# Shaping a nanobody against a carrier domain

The binder covers a patch of helices and neighboring loops on a carrier domain-containing protein from Candidatus Woesebacteria. This surface mixes nonpolar side chains, charged groups and exposed backbone.

Target: MSIKGMLDNKNNAKIVLELLASHLGVEPDDVSEDDSLTTDLHMRVTDISDFLGSLEEKGIDVDEIDLAEIETVGELIEALGENL

Starting nanobody: QVQLVESGGGSVQAGGSLRLSCAASGRTDSIKITAWFRQAPGKERENVAVIFAPDGFTYYAESVKGRFTISRDNAKNTVYLQMNSLKPEDTAVYYCAARVLVTLSSGEEKYMDYWGQGTQVTVSS

The two are predicted to dock like this:
């Protein structure tokens, strides 16, 4: 039995992008991995924390995510993949 | 603690429809995510669709968007995959999977993944 098995596929980044886009109220095509969470997507720290809380409620492990180390959407996706 | 049983697979001509079912039993109230995966011979297993239990948010692989619909019947603890406009490239074994929040004997909570046995879907041209 593997903790990684269900979400361990090449589409993990796309799932996170769609969840983030939904949280922001935009289309997935409007979010890029190169986007800065704060300057490009205009998320305050509390907005980012709220998004992580929503992921945790959905069953995505967000423990050990260090927001001080994360600036872009791509960096967030990579950190979530390490916890998936 | 959770058992998943797929059903509804079979053979169909291109353009046809099938509905797959994933019946869950056991501690089903702790299921957080249910997903369908598929694996064709010689290919890697791929995610097809996901449904999240709290709010019903759904995700679809690009190759199935607009044709497949994932849904959940909470009263029956069953997740469905309605597959319309089927193509030969949809031929695969389809697997249901669930992510469950489990409390270990230590008191620690952990996410555990459970898989069904798979059901064959064959789409002929």
């Amino acid at each position: 039995m593997s903790i990684k098995g269900m979400l361990d596929n090449k589409n993990n980044a796309k799932i996170v992008l769609e969840l983030l886009a939904s949280h922001l109220g935009v289309e997935p095509d409007d979010v890029s991995e190169d986007d800065s969470l704060t300057t490009d997507l205009h998320m305050r720290v509390t907005d980012i924390s709220d998004f992580l809380g929503s992921l945790e409620e959905k069953g995505i492990d967000v423990d050990e995510i260090d927001l001080a180390e994360i600036e872009t959407v791509g960096e967030l996706i990579e950190a979530l993949g390490e916890n998936l | 603690q959770v058992q998943l049983v797929e059903s509804g697979g079979g053979s169909v001509q291109a353009g046809g429809s099938l509905r797959l079912s994933c019946a869950a039993s056991g501690r089903t109230d702790s299921i957080k995510i249910t997903a369908w995966f598929r694996q064709a011979p010689g290919k890697e297993r791929e995610n097809v669709a996901v449904i999240f239990a709290p709010d019903g948010f759904t995700y679809y692989a690009e190759s199935v968007k607009g044709r497949f619909t994932i849904s959940r019947d909470n009263a029956k603890n069953t997740v469905y995959l309605q597959m319309n406009s089927l193509k030969p490239e949809d031929t695969a074994v389809y697997y249901c999977a669930a992510r469950v929040l489990v409390t270990l004997s230590s008191g620690e909570e952990k996410y555990m993944d459970y898989w069904g046995q798979g059901t064959q879907v064959t789409v002929s041209s």

All structures and outcomes here are computed rather than measured, so the effects on binding are predictions that no experiment has tested. Residues are numbered sequentially along each chain, not by an antibody scheme. Every change is made in the binder, in its framework or its binding loops (CDR1 to CDR3), and each variant is built from and compared with the best design so far.

## V50I, P54H, D55Q, R99I

What follows from changing CDR2 and CDR3 together?

Result: The variant is far less likely to bind, by the model, which finds no reliable placement for it. D55Q removes a salt bridge to target Lys58, which binder Pro54 also touched, and R99I removes a side chain that hydrogen-bonded to the target's Gly59 backbone. Either loss could matter, but their effects cannot be separated.

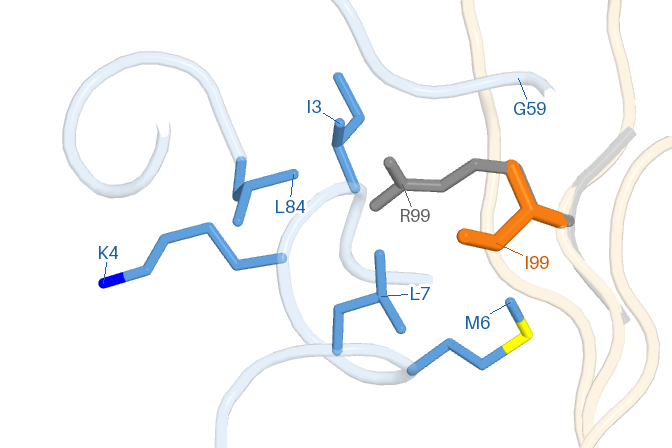
R99I laid onto the earlier pose near target Met6, Leu7 and Gly59, with the old side chain gray, the new one orange and target residues blue. Throughout, dashed lines are the polar contacts of just the one model drawn; only those that persist from model to model count as bonds in the text.

## F52Y, D55L, F57I, Y111I

What if three aromatic residues and an aspartate are replaced?

Result: The predicted effect is strongly negative, with no dependable binding arrangement. Binder Phe52 and Phe57 had shared target Leu19, while Asp55 paired with target Lys58. Adding a hydroxyl to one ring, removing the other and losing the charge may all disturb this patch.

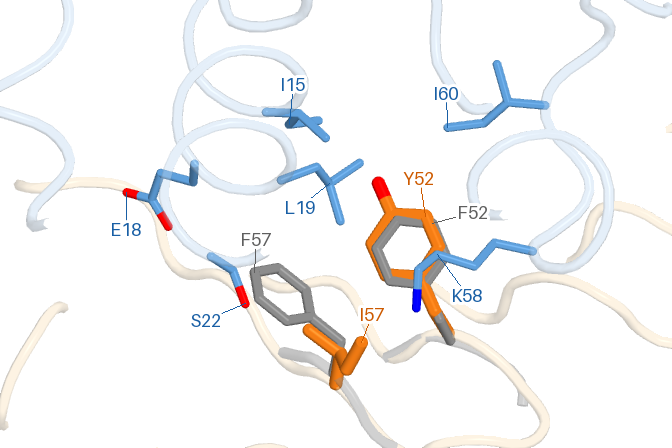
F52Y and F57I laid onto the earlier pose beside target Glu18, Leu19, Ser22 and Lys58.

## F57I, D113P

How do isoleucine in CDR2 and proline in CDR3 fare?

Result: The pair is predicted to destabilize the complex greatly, and its geometry becomes uncertain. Binder Phe57 had covered target Glu18, Leu19 and Ser22. Binder Asp113 had hydrogen-bonded to the backbone of target Gly5 and Met6, which proline's side chain cannot do.

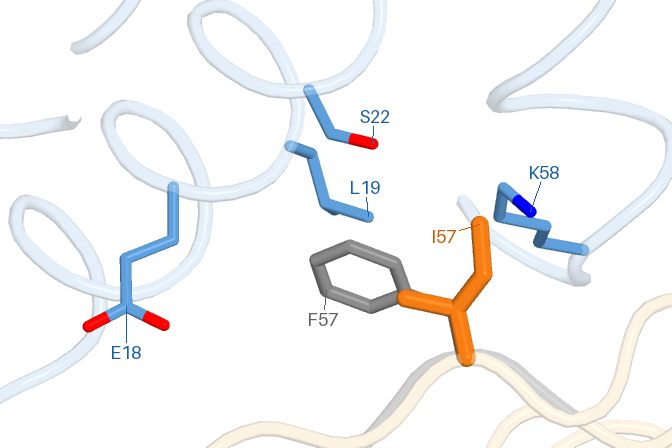
F57I laid onto the earlier pose near target Glu18, Leu19 and Ser22.

## A35W

What does a much larger side chain do in CDR1?

Result: The change is predicted to be harmless but no real help, and it is not kept. Binder Ala35 touched target Met6, whereas tryptophan reaches target Ile3. Elsewhere, binder Arg45 gains contact with Met6 while Ile33 loses it, so gains and losses may cancel.

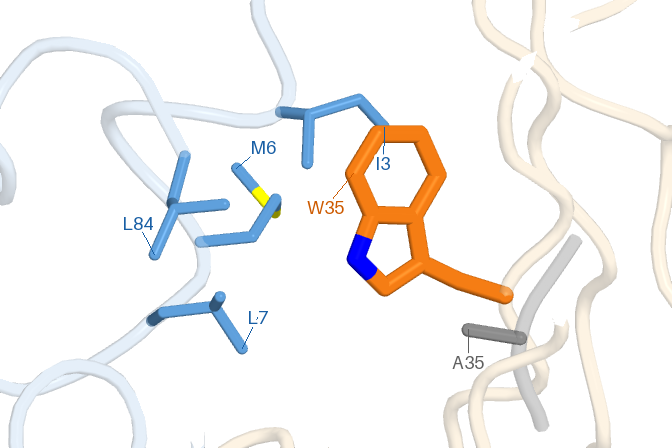
A35W near target Ile3, Met6 and Leu7.

## D113E

What happens when this CDR3 acid grows by one carbon?

Result: The change is predicted to stabilize the complex, giving a new best design so far. Like aspartate, binder Glu113 hydrogen-bonds to the target's Met6 backbone, but it rests against target Gly5 instead of bonding to it. Its extra reach may suit this loop, though the contacts alone do not explain the gain.

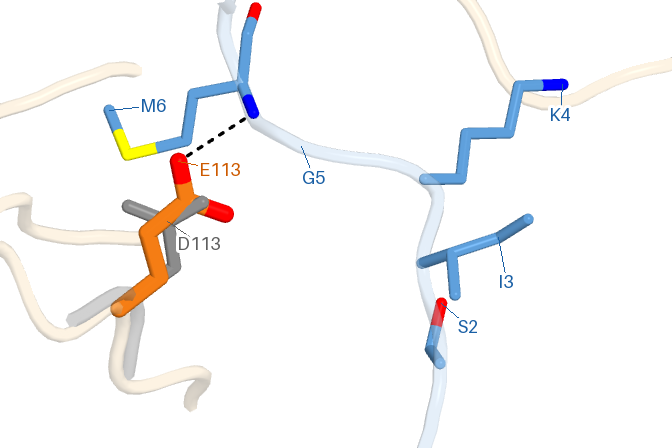
D113E beside target Gly5 and Met6.

## Y59W, Y111N

Can tryptophan and asparagine stand in for two tyrosines?

Result: This variant is expected to be a weaker binder. Binder Trp59 retains target Asn11, Ile15 and Glu18 but loses Lys14. Binder Asn111 forms hydrogen bonds with target Gly59 and Asp61, where tyrosine had simply rested. New hydrogen bonds may not repay the loss of snug contact.

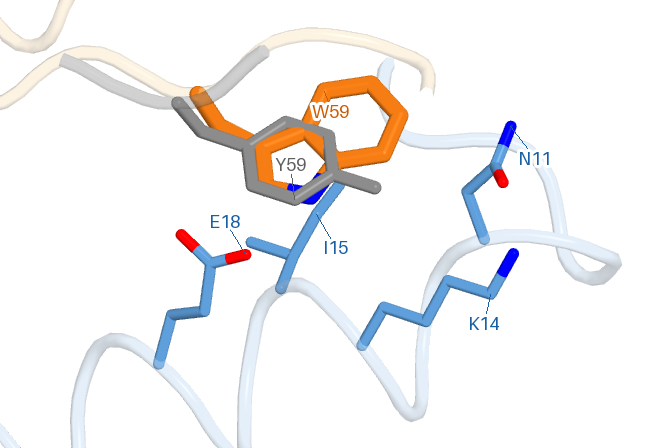
Y59W beside target Asn11, Lys14, Ile15 and Glu18.

## I33V, R99E

What comes of a shorter CDR1 side chain and a reversed CDR3 charge?

Result: The predicted effect is negative. Both original residues touched target Met6. Now binder Val33 only grazes the target, Glu99 meets target Ile3, and the whole binder shifts. Binder Glu113 also loses Met6, suggesting that the grip on this methionine helps set the binder's position.

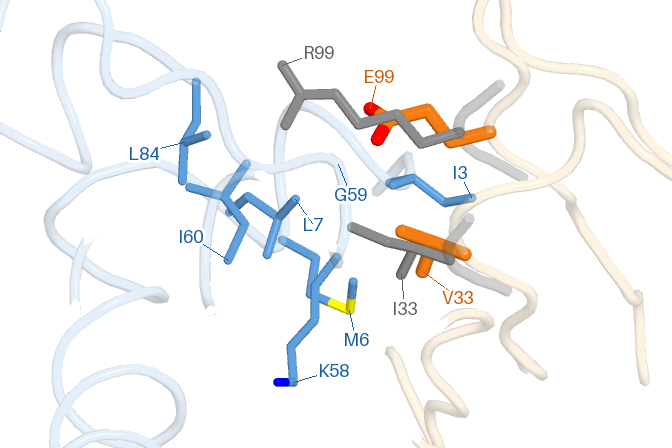
R99E and I33V near target Ile3, Met6, Lys58 and Gly59.

## P54V, L104T

How does valine in CDR2 fare alongside threonine in CDR3?

Result: The pair is predicted to be helpful, and both changes are carried forward. Binder Val54 lies against target Lys58, as proline did, and position 104 has no lasting target contact either way. Loop shape could be involved, but the contacts reveal no clear cause.

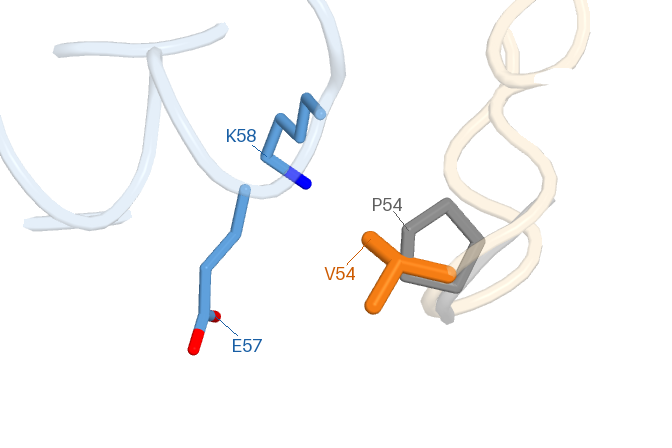
P54V beside target Glu57 and Lys58.

## F52L, A98Y

What if CDR2 gives up a ring and CDR3 acquires one?

Result: A much weaker binder is expected. Binder Leu52 keeps target Lys58 but loses Leu19, while Tyr98 only brushes target Met6, as alanine did. Binder Glu62 gains a salt bridge to target Lys14, but Lys65 loses its own to target Glu18. Leucine may be too small to span this site, although Tyr98 could also contribute.

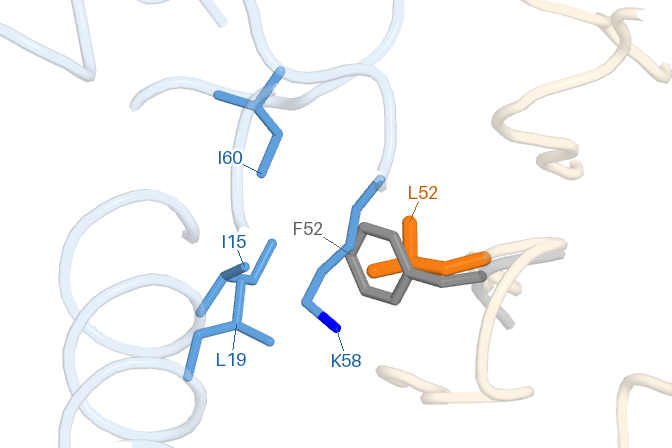
F52L among target Ile15, Leu19, Lys58 and Ile60.

## I33M, Y59H

How does the design respond to methionine in CDR1 and histidine in CDR2?

Result: The changes are predicted to be harmful. Binder Met33 keeps isoleucine's contacts with target Met6, Leu7 and Gly59. Binder His59 gains a hydrogen bond to target Glu18 but loses tyrosine's contact and hydrogen bond with target Asn11. The shorter reach is a plausible cost, though it is not tested alone.

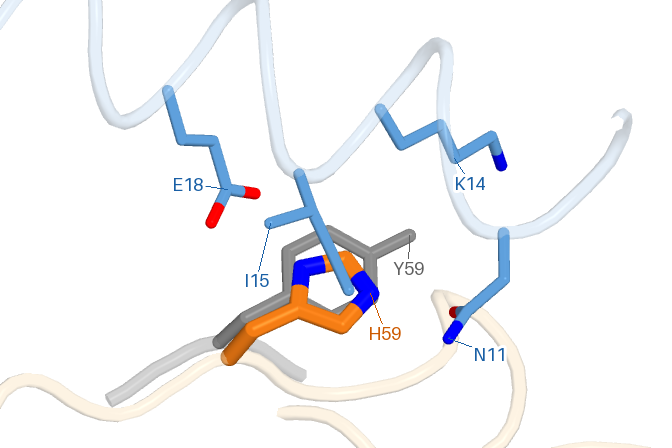
Y59H beside target Asn11, Lys14, Ile15 and Glu18.

## V100A, S105P, Y111L, M112K

What do four changes within CDR3 do?

Result: Together they are predicted to stabilize the complex, and all are kept. Only position 111 steadily touches the target, with leucine covering target Gly59 and Asp61 as tyrosine did. Elsewhere, binder Asn47 gains a hydrogen bond to the target's Met6 backbone, and Phe52 reaches target Ile15. The binder may sit better overall, but no single change can take the credit.

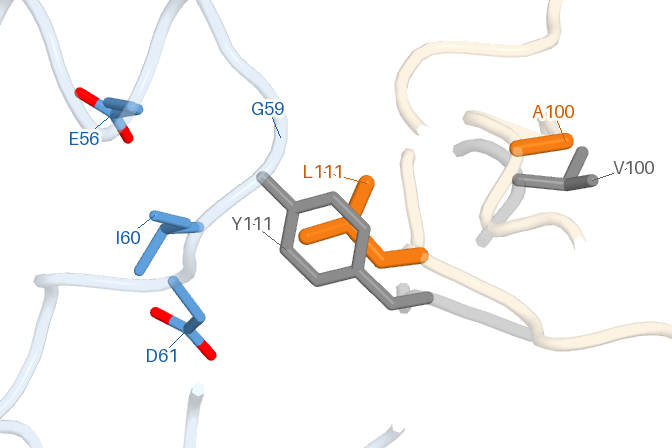
Y111L and V100A, with target Gly59, Ile60 and Asp61.

## V54T

Does swapping a methyl for a hydroxyl matter in CDR2?

Result: The variant is less likely to bind, by the model. Binder Val54 rested against target Glu57 and Lys58, which threonine only skims, and binder Asn47 loses its bond to target Met6. Since the two side chains are similar in size, this position probably prefers a nonpolar surface against the carbon portions of those charged residues.

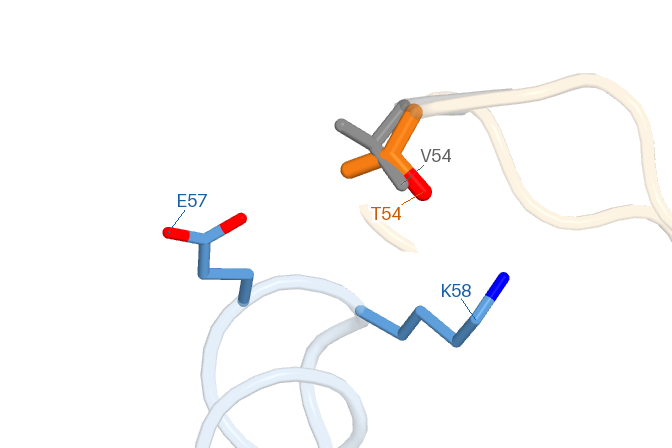
V54T beside target Glu57 and Lys58.

## F52P, D55N

What is the effect of proline and an amide in CDR2?

Result: The predicted effect is severely negative, leaving no trustworthy model of the complex. Binder Phe52 had spanned target Ile15, Leu19 and Lys58, a reach proline lacks. Asparagine resembles Asp55 in shape but has no charge to form the salt bridge with target Lys58.

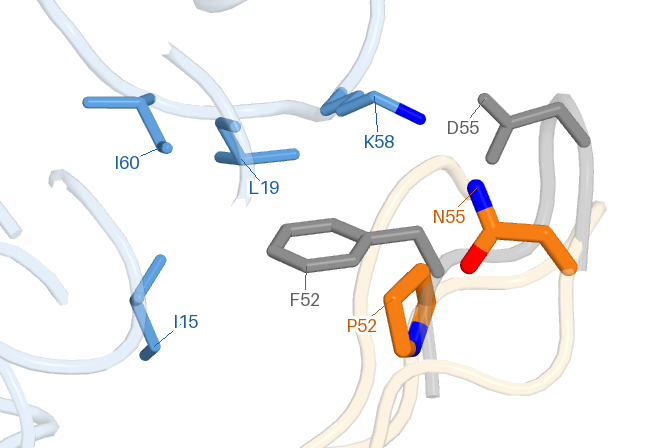
F52P and D55N near target Ile15, Leu19 and Lys58.

## V54Y, F57Y, Y59H, L111R

How do polar rings in CDR2 combine with arginine in CDR3?

Result: The set is predicted to be very harmful, and the binder finds no convincing position. All four sites had touched the target, with binder Phe57 and Tyr59 lying along its Asn11 to Ser22 stretch. Extra bulk at 54 or added polarity at 57 and 111 could each interfere.

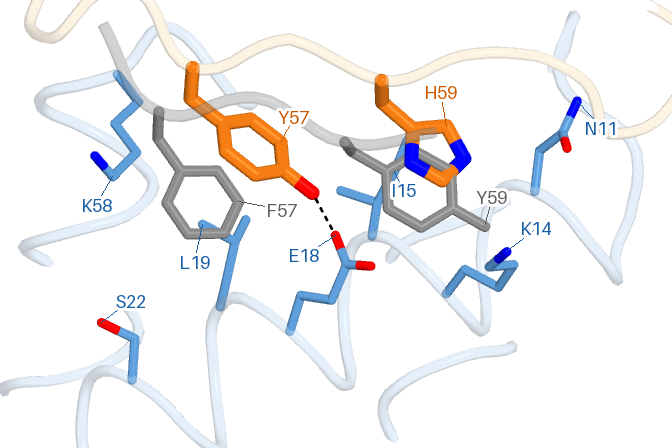
Y59H and F57Y near target Lys14, Ile15, Glu18 and Leu19.

## K32Y, I33Q, F57V, L111H

What happens when all three loops change at once?

Result: Binding is far less likely, by the model, and no clear arrangement emerges. Binder Lys32, Ile33 and Leu111 had surrounded target Gly59, with Ile33 also touching target Met6 and Leu7. Polar glutamine may suit those nonpolar neighbors poorly, and Val57 offers much less surface than phenylalanine.

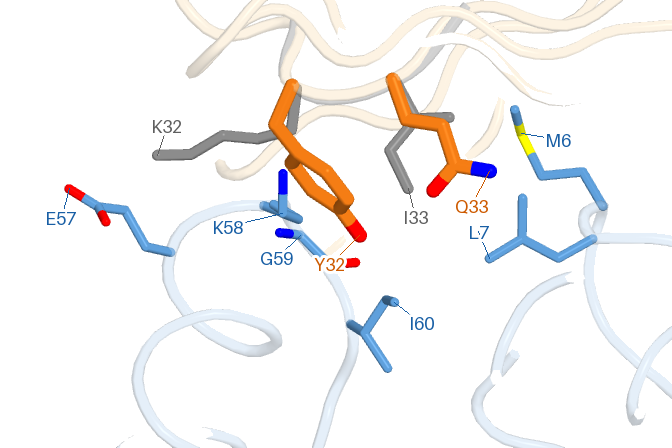
I33Q and K32Y laid onto the earlier pose near target Met6, Leu7 and Gly59.

## F52Y, Y59L, A97S, L111F

What comes of adding two hydroxyls while swapping ring and branched side chains?

Result: These changes are predicted to destabilize the complex sharply. Binder Tyr52 loses target Ile15 and Leu19, Leu59 retains only target Ile15, and Ser97 has just a glancing contact with target Met6. Binder Lys65 also comes close to the like charge of target Lys14. Phe111 adds contact with target Ile60, apparently too little to compensate.

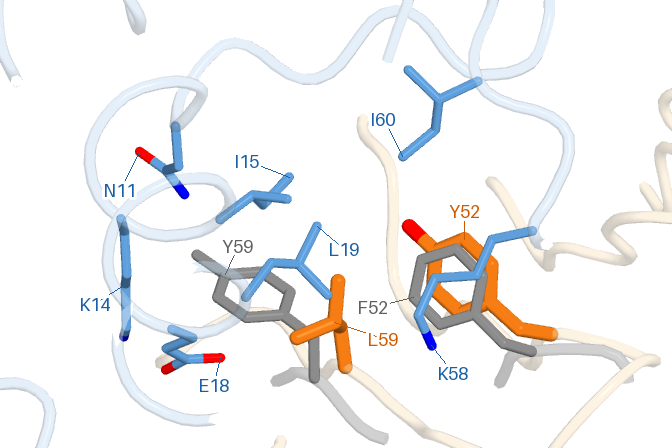
F52Y and Y59L near target Lys14, Ile15, Glu18 and Leu19.

## What this target wants

The best design overall carries P54V, V100A, L104T, S105P, Y111L, M112K and D113E, and is expected to be a much stronger binder than the starting nanobody.

Final nanobody: QVQLVESGGGSVQAGGSLRLSCAASGRTDSIKITAWFRQAPGKERENVAVIFAVDGFTYYAESVKGRFTISRDNAKNTVYLQMNSLKPEDTAVYYCAARALVTTPSGEEKLKEYWGQGTQVTVSS

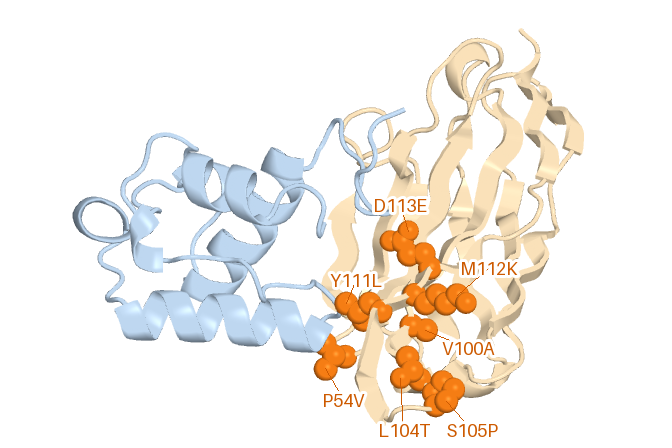
The final complex, with the target pale blue, the binder pale orange and the changed side chains as orange spheres.

Along the target's helical surface, the predictions favor binder Phe52 and Phe57 over target Leu19, and Tyr59 reaching from target Asn11 to Glu18. Every variant replacing one of these rings fares worse, though always with other changes present. The final model also pairs binder Asp55, Glu62 and Lys65 with the opposite charges of target Lys58, Lys14 and Glu18, respectively.

Around target Met6, the predictions favor nonpolar contact from binder Ile33, Phe37 and Ala97, with Arg99 alongside and backbone hydrogen bonds from Asn47 and Glu113. Glutamate is preferred to aspartate at 113. Binder position 54 suits a small nonpolar residue such as valine, and leucine serves at 111, beside target Gly59 and Asp61.

The predictions argue against threonine at 54 and, less directly, against removing the charge at 55, replacing Arg99 or giving up close nonpolar contact for extra hydrogen bonds.